Scientist: The target is a thioredoxin family protein from Bacteroidota, with this sequence: MAVSNVNDSEFNKALKTHDDVIVKYYADWCGACRLYAPIFKRLSEDKRFKKVKFLEVNIDHCPRAKGKVKIDFIPFVATFKNGELLDAMPTTQQTKTVIMLEELVRYDALIEHNYR

The starting minibinder is: DYFKDEENREFFRLAMLLYIEENEPFGTEASAKAKEIAKQMREFLDSIARELAEERGLDYQIEMKPNSDDLWELNVNFSPKSLQ

Computed backbone of the complex, before any changes:
């Protein structure tokens, strides 16, 4: 599946087993989150980001995953590189999410180049 | 600035329009620990809801209540004008 709905245990495992992770934080009754979800899903199917693990976390059920960031409001998105928080912001926009994804993927290119 | 970005404003306007058409309340959450952020979110939603209510001939109400996760739940409800 392109977007994985995870609990706290699965969230921690994903951070340990994937180099590039992007997380959408949402709640079930959040109307703005419902409109943002198809944008996030479409990006998860974009081959530019095929190496990125896309997660969604329900903030009402995942206190440990929620605790990895300081959420101002939702929808909220965060990126993790090698298990460490890289960027985090509330967003409703595809363009801002793409910028976050490009930054995330670019670190892989920099790491690969440096090991040559 | 998020609350001054016209794209964010239009996104929330479209979200409210959909919930008006579905006859459902529109909801979101903001940090309870950051009172200024919650105030900014309320003012942002109020500005949008007021414009939509005026355009559509509706009344609206914004409710805020805290939840157990240190967040404020903000709900916007639209209704037919009852005193008209």
């Amino acid at each position: 599946m392109a977007v994985s709905n995870v609990n706290d245990s699965e969230f921690n495992k994903a951070l340990k087993t994937h180099d590039d992770v992007i997380v959408k934080y949402y709640a079930d009754w959040c109307g703005a989150c419902r409109l943002y979800a198809p944008i996030f899903k479409r990006l998860s199917e974009d081959k530019r980001f095929k190496k990125v693990k896309f997660l969604e976390v329900n903030i009402d059920h995942c206190p440990r995953a929620k605790g990895k960031v300081k959420i101002d409001f939702i929808p909220f998105v965060a990126t993790f590189k090698n298990g460490e928080l890289l960027d985090a912001m509330p967003t409703t926009q595809q363009t801002k999410t793409v910028i976050m994804l490009e930054e995330l993927v670019r670190y892989d290119a920099l790491i690969e180049h440096n090991y040559r | 600035d998020y609350f001054k970005d016209e794209e964010n404003r239009e996104f929330f306007r479209l979200a409210m329009l959909l919930y008006i058409e579905e006859n459902e309340p529109f909801g979101t959450e903001a940090s309870a620990k950051a009172k200024e952020i919650a105030k900014q979110m309320r003012e942002f939603l109020d500005s949008i809801a007021r414009e939509l209510a005026e355009e559509r001939g509706l009344d609206y109400q914004i409710e805020m209540k805290p939840n157990s996760d240190d967040l404020w739940e903000l709900n916007v409800n639209f209704s037919p004008k009852s005193l008209q």

All structures and binding effects here are computed predictions, not laboratory measurements.

Is binder Ala30→Leu predicted to bind better, worse or the same as the starting sequence?

Colleague: Far worse. Ala30, in the first strand, only grazes target Asp72 and Phe73. With leucine, no reliable bound arrangement emerges, perhaps because the longer side chain doesn't fit.

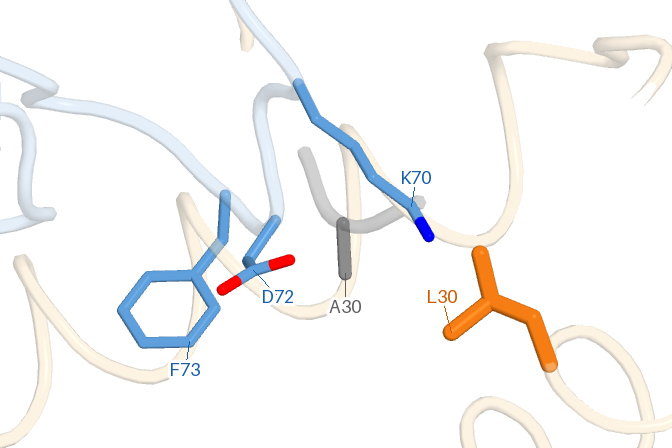
Ala30→Leu overlaid on the starting pose near target Lys70, Asp72 and Phe73, with the old side chain gray, the new one orange and target residues blue. Throughout, dashed lines are the polar contacts of just the one model drawn; some don't hold up in repeat predictions, and the text doesn't count them.

Scientist: Does binder Leu74→Tyr raise, lower or preserve predicted binding?

Colleague: It lowers it sharply. Leu74, in the third strand, has no consistent target contact, so contacts don't explain why the variant fails to dock convincingly. Tyrosine may disturb the binder's own fold.

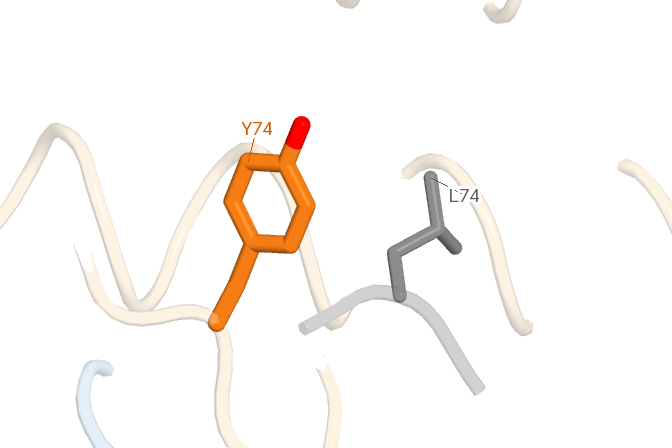
Leu74→Tyr overlaid on the starting pose, with no target residue close enough to show.

Scientist: Is a candidate with Glu7→Leu and Tyr19→Ser expected to retain less affinity?

Colleague: Yes, much less. In the binder's first helix, Glu7 rests against target Gln93, and Tyr19 against target Gly31 and Arg34. The candidate has no dependable pose, and neither replacement can be singled out.

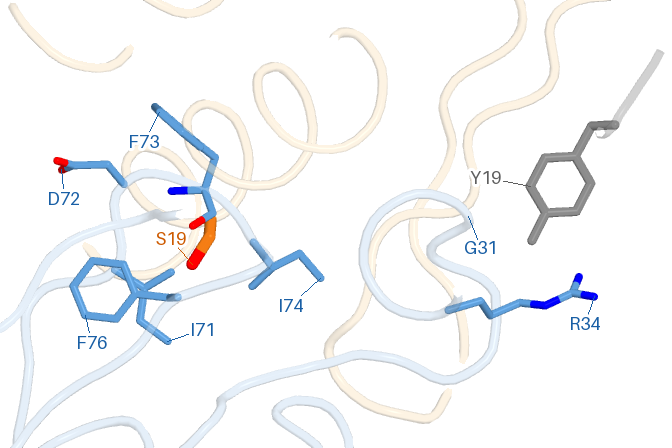
Tyr19→Ser overlaid on the starting pose, with target residues including Gly31, Arg34 and Phe73.

Scientist: Rank binder Phe11→Lys against the starting sequence. Which is predicted to bind more strongly?

Colleague: The starting sequence, by far. Phe11 reaches from the first helix into a largely nonpolar patch of target Ala32, Leu35, Tyr36 and Thr92. Lysine leaves the pose unresolved, plausibly because burying a charge there is costly.

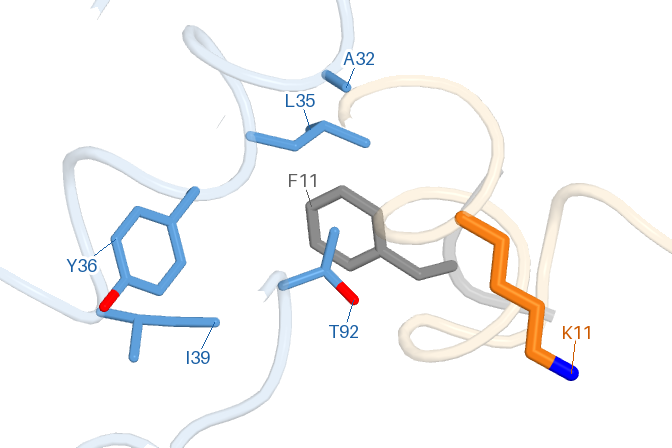
Phe11→Lys overlaid on the starting pose among target Ala32, Leu35, Tyr36, Ile39 and Thr92.

Scientist: Does binder Glu29→Trp weaken predicted binding?

Colleague: No, it strengthens it. Glu29, in the first strand, hydrogen-bonds to target Trp29 and the Ile74 backbone, but sits near the like charge of target Asp60. The new tryptophan spreads across target Trp29, Ile59, Ile71, Asp72, Phe73 and Ile74.

Broader packing and relief from repulsion probably outweigh the loss of those hydrogen bonds, of binder Thr28's bond to target Ile74, and of binder Leu71's contact with target Ile59. This becomes the parent sequence, on which further candidates build.

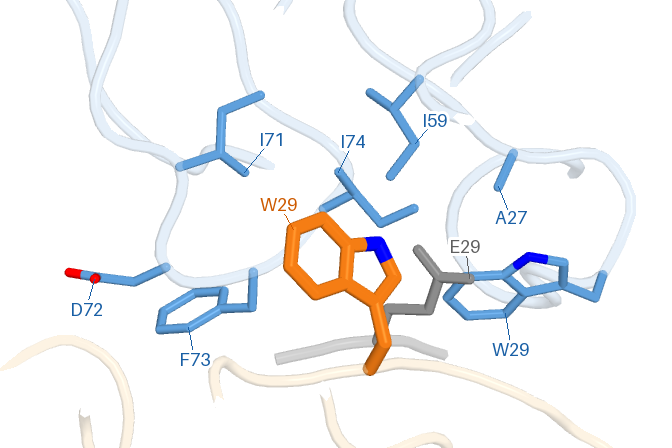
Glu29→Trp with target residues including Trp29, Ile59, Ile71 and Ile74.

Scientist: Does binder Ala30→Val improve predicted binding, or is it a liability?

Colleague: It improves it, and is carried forward. Valine brushes target Asp72 and Phe73 just as alanine does, but binder Trp29 now reaches target Lys66, binder Asp70 forms a salt bridge with that lysine, and binder Ala34 meets target Asp72. Valine favors strands and may steady this one without leucine's reach.

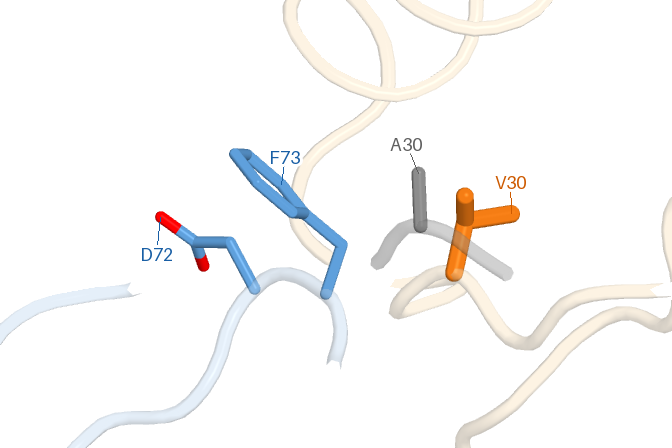
Ala30→Val beside target Asp72 and Phe73.

Scientist: Is binder Trp29→Phe predicted to be better, worse or the same as the parent sequence?

Colleague: Far worse. The smaller ring keeps target Trp29, Ile59 and Ile74 and picks up Ala27 and Asp60, but loses Lys66, Ile71, Asp72 and Phe73. Binder Thr28 regains its hydrogen bond, evidently without compensating. The site seems to need tryptophan's breadth.

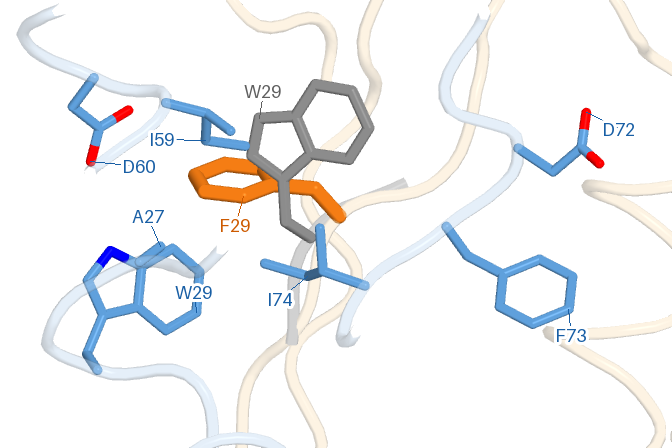
Trp29→Phe with target residues including Trp29, Ile59, Asp60 and Ile74.

Scientist: Do binder Val30→Ile and Met41→Glu together raise, lower or preserve predicted binding?

Colleague: They lower it. Ile30 skims only target Asp72, while binder Trp29 loses target Lys66 and binder Ala34 loses Asp72. Glu41, in the second helix, still lies against target Phe73, but puts a charge where nonpolar methionine sat. Either replacement could be responsible.

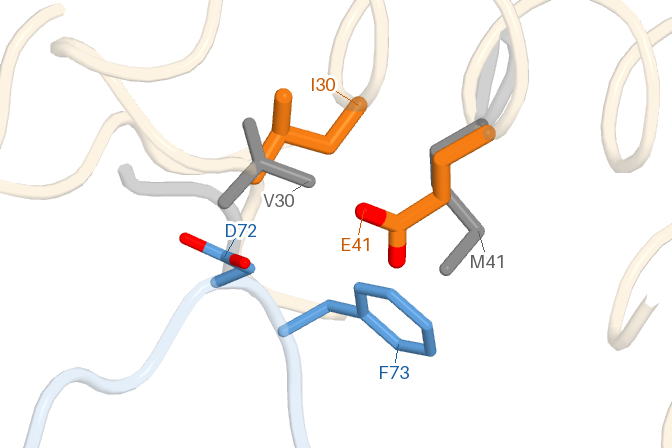
Val30→Ile and Met41→Glu near target Asp72 and Phe73.

Scientist: With binder Tyr2→Phe and Thr28→Phe, is less affinity expected?

Colleague: Yes, much less. Phe2, in the opening loop, keeps target Phe73 and trades Pro90 for Thr92. Thr28 has only glancing contacts, whereas Phe28 presses against target Cys30, Ala32, Phe73 and Ile74. Binder Trp29 loses target Ile59, Lys66 and Ile71, and binder Asp69 nears the like-charged target Asp60. The new neighboring ring may displace the tryptophan, though this pair can't establish that.

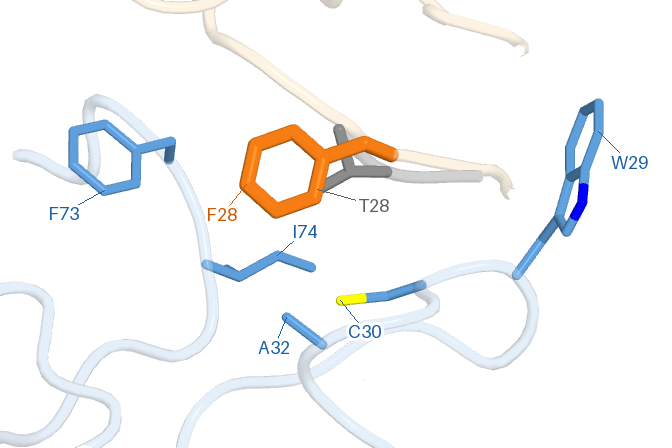
Thr28→Phe among target Trp29, Cys30, Ala32, Phe73 and Ile74.

Scientist: Which is predicted to bind more strongly, the parent sequence or a candidate with Phe12→Tyr and Thr28→Ala?

Colleague: The candidate, which becomes the new parent sequence. Binder Tyr12, in the first helix, rests on target Ala32 as phenylalanine does. Binder Ala28 just grazes target Trp29, dropping threonine's faint contacts with Cys30 and Ile74. The contacts don't explain the gain, and neither replacement can take sole credit.

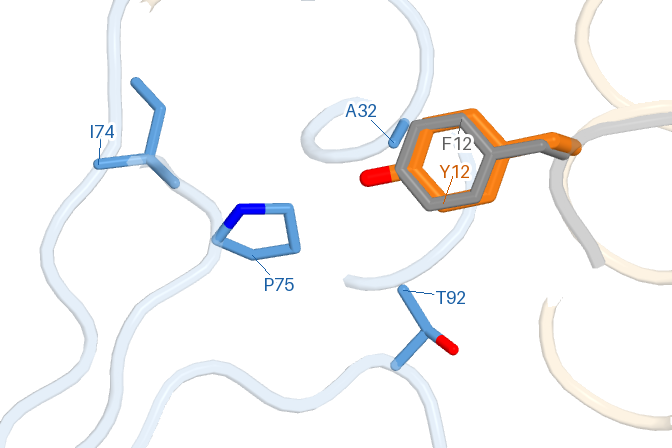
Phe12→Tyr with target Ala32, Ile74, Pro75 and Thr92.

Scientist: Does binder Leu18→Gln weaken predicted binding?

Colleague: No, it looks about the same, so the parent sequence stays. In the first helix, leucine only brushes target Arg34, and glutamine brushes Arg34 and Leu35. Such a peripheral position apparently tolerates a polar side chain.

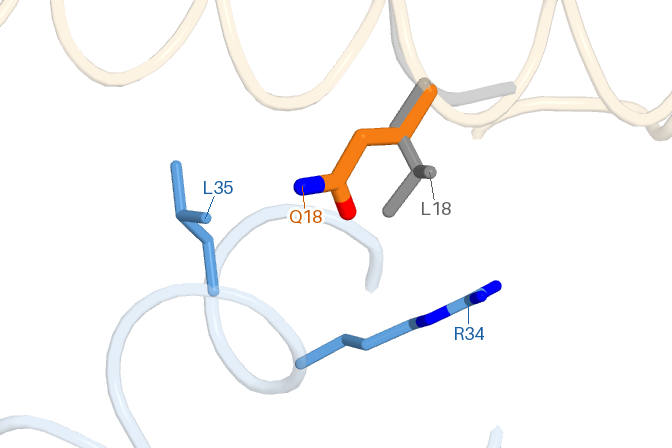
Leu18→Gln beside target Arg34 and Leu35.

Scientist: Are binder Phe11→Arg and Glu73→Thr a predicted improvement or a liability?

Colleague: A severe liability. Phe11 fills its nonpolar patch, and Glu73, in the third strand, leans on target Trp29. With both replaced, no credible pose appears. The lysine result makes a charge at position 11 suspect, but threonine may contribute too.

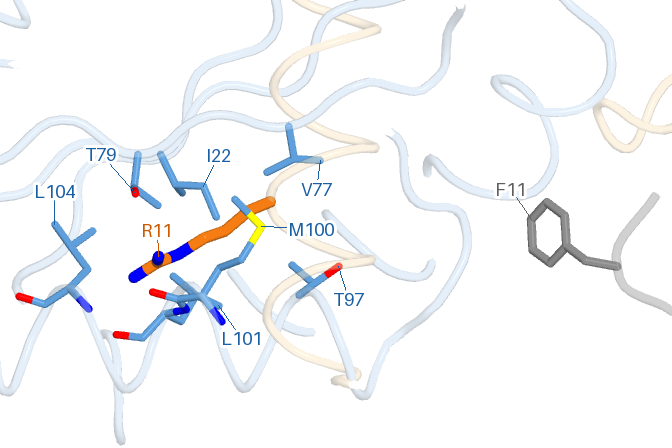
Phe11→Arg overlaid on the parent pose, with target residues including Val77, Thr97, Met100 and Leu101.

Scientist: Is binder Tyr2→Phe alone predicted to be better, worse or the same?

Colleague: About the same, and it isn't kept. The ring holds target Phe73 but loses Pro90, while binder Leu18 gains target Leu35. The hydroxyl seems dispensable, which points toward Thr28→Phe in the earlier pair, although the parent sequence has since changed.

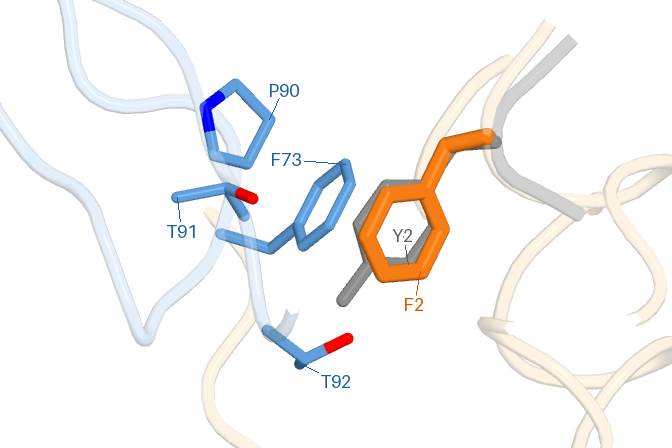
Tyr2→Phe with target Phe73, Pro90, Thr91 and Thr92.

Scientist: Does binder Tyr19→Ser alone raise, lower or preserve predicted binding?

Colleague: It roughly preserves it, and the parent sequence stands. Serine gives up tyrosine's packing against target Gly31 and Arg34, apparently at little cost. The earlier loss may therefore reflect Glu7→Leu, the combination, or a less forgiving starting sequence.

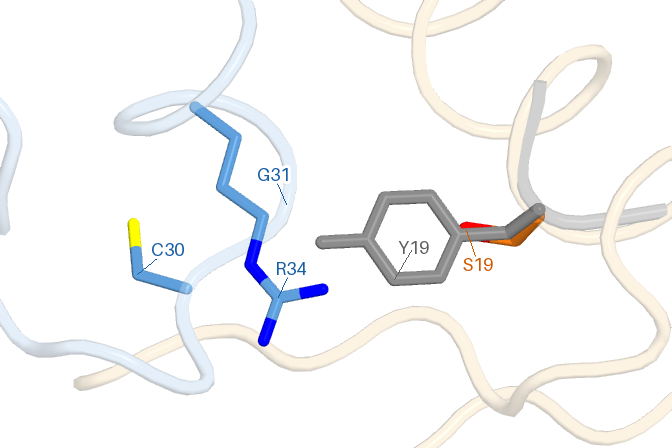
Tyr19→Ser near target Cys30, Gly31 and Arg34.

Scientist: Is a candidate with Ala15→Glu and Glu73→Trp expected to retain less affinity?

Colleague: Yes, far less. Binder Ala15, in the first helix, sits against target Leu35, and binder Glu73 against target Trp29. The candidate finds no trustworthy pose. A charge beside the leucine or crowding at the tryptophan could explain it.

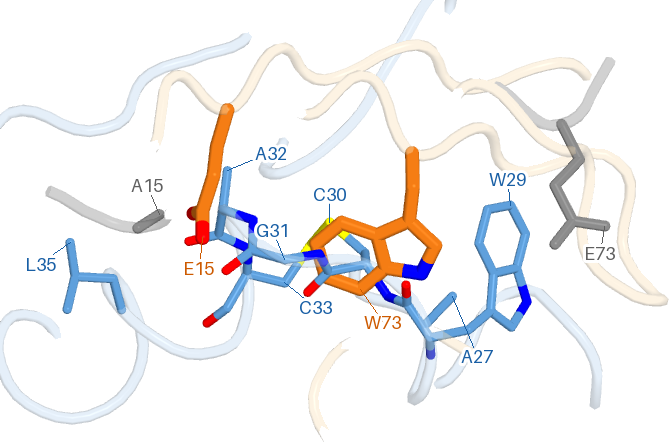
Ala15→Glu and Glu73→Trp overlaid on the parent pose, with target residues including Trp29, Ala32 and Leu35.

Scientist: Rank binder Glu7→Lys against the parent sequence. Which is predicted to bind more strongly?

Colleague: Neither; they look about equal, so glutamate stays. Both long, polar side chains lie against the uncharged target Gln93, suggesting that the sign of the charge matters little here.

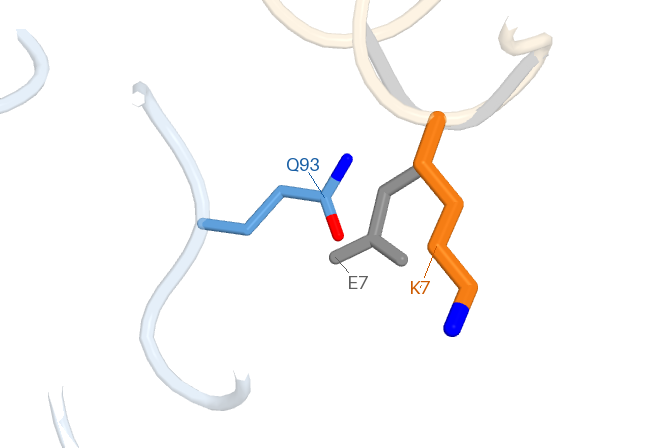
Glu7→Lys beside target Gln93.

Scientist: Which design is best overall?

Colleague: The one carrying Phe12→Tyr, Thr28→Ala, Glu29→Trp and Ala30→Val. It has a confidently modelled interface and is predicted to bind far better than the start: DYFKDEENREFYRLAMLLYIEENEPFGAWVSAKAKEIAKQMREFLDSIARELAEERGLDYQIEMKPNSDDLWELNVNFSPKSLQ

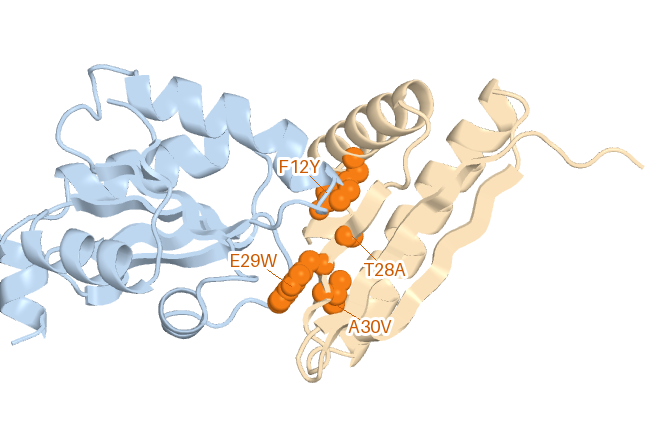
The final complex, with the target pale blue, the binder pale orange and side chains differing from the start as orange spheres.

Scientist: What does this target want from a binder?

Colleague: The predictions favor tryptophan at binder position 29, covering the target surface around Trp29, Ile59 and Ile74, and phenylalanine at 11, against target Ala32, Leu35, Tyr36 and Thr92. They also favor valine at 30, and alanine at 28 together with tyrosine at 12.

Around these, the model places binder Tyr2, Phe3, Ile37 and Met41 against target Phe73, and backbone hydrogen bonds from binder Gly27 and Ser31 to target Gly31 and Asp72. Binder Asn8 hydrogen-bonds to target Thr92 and Gln93, while binder Asp5, Glu22 and Asp70 pair with target Lys96, Arg34 and Lys66, respectively. Binder positions 2, 7, 18 and 19 tolerate the single replacements tried.

The predictions argue against a positive charge at binder position 11, a smaller ring or glutamate at 29, leucine at 30 and tyrosine at 74. Bulk at 28 and acidic side chains at 15 or 41 also look risky, though that evidence comes only from paired replacements.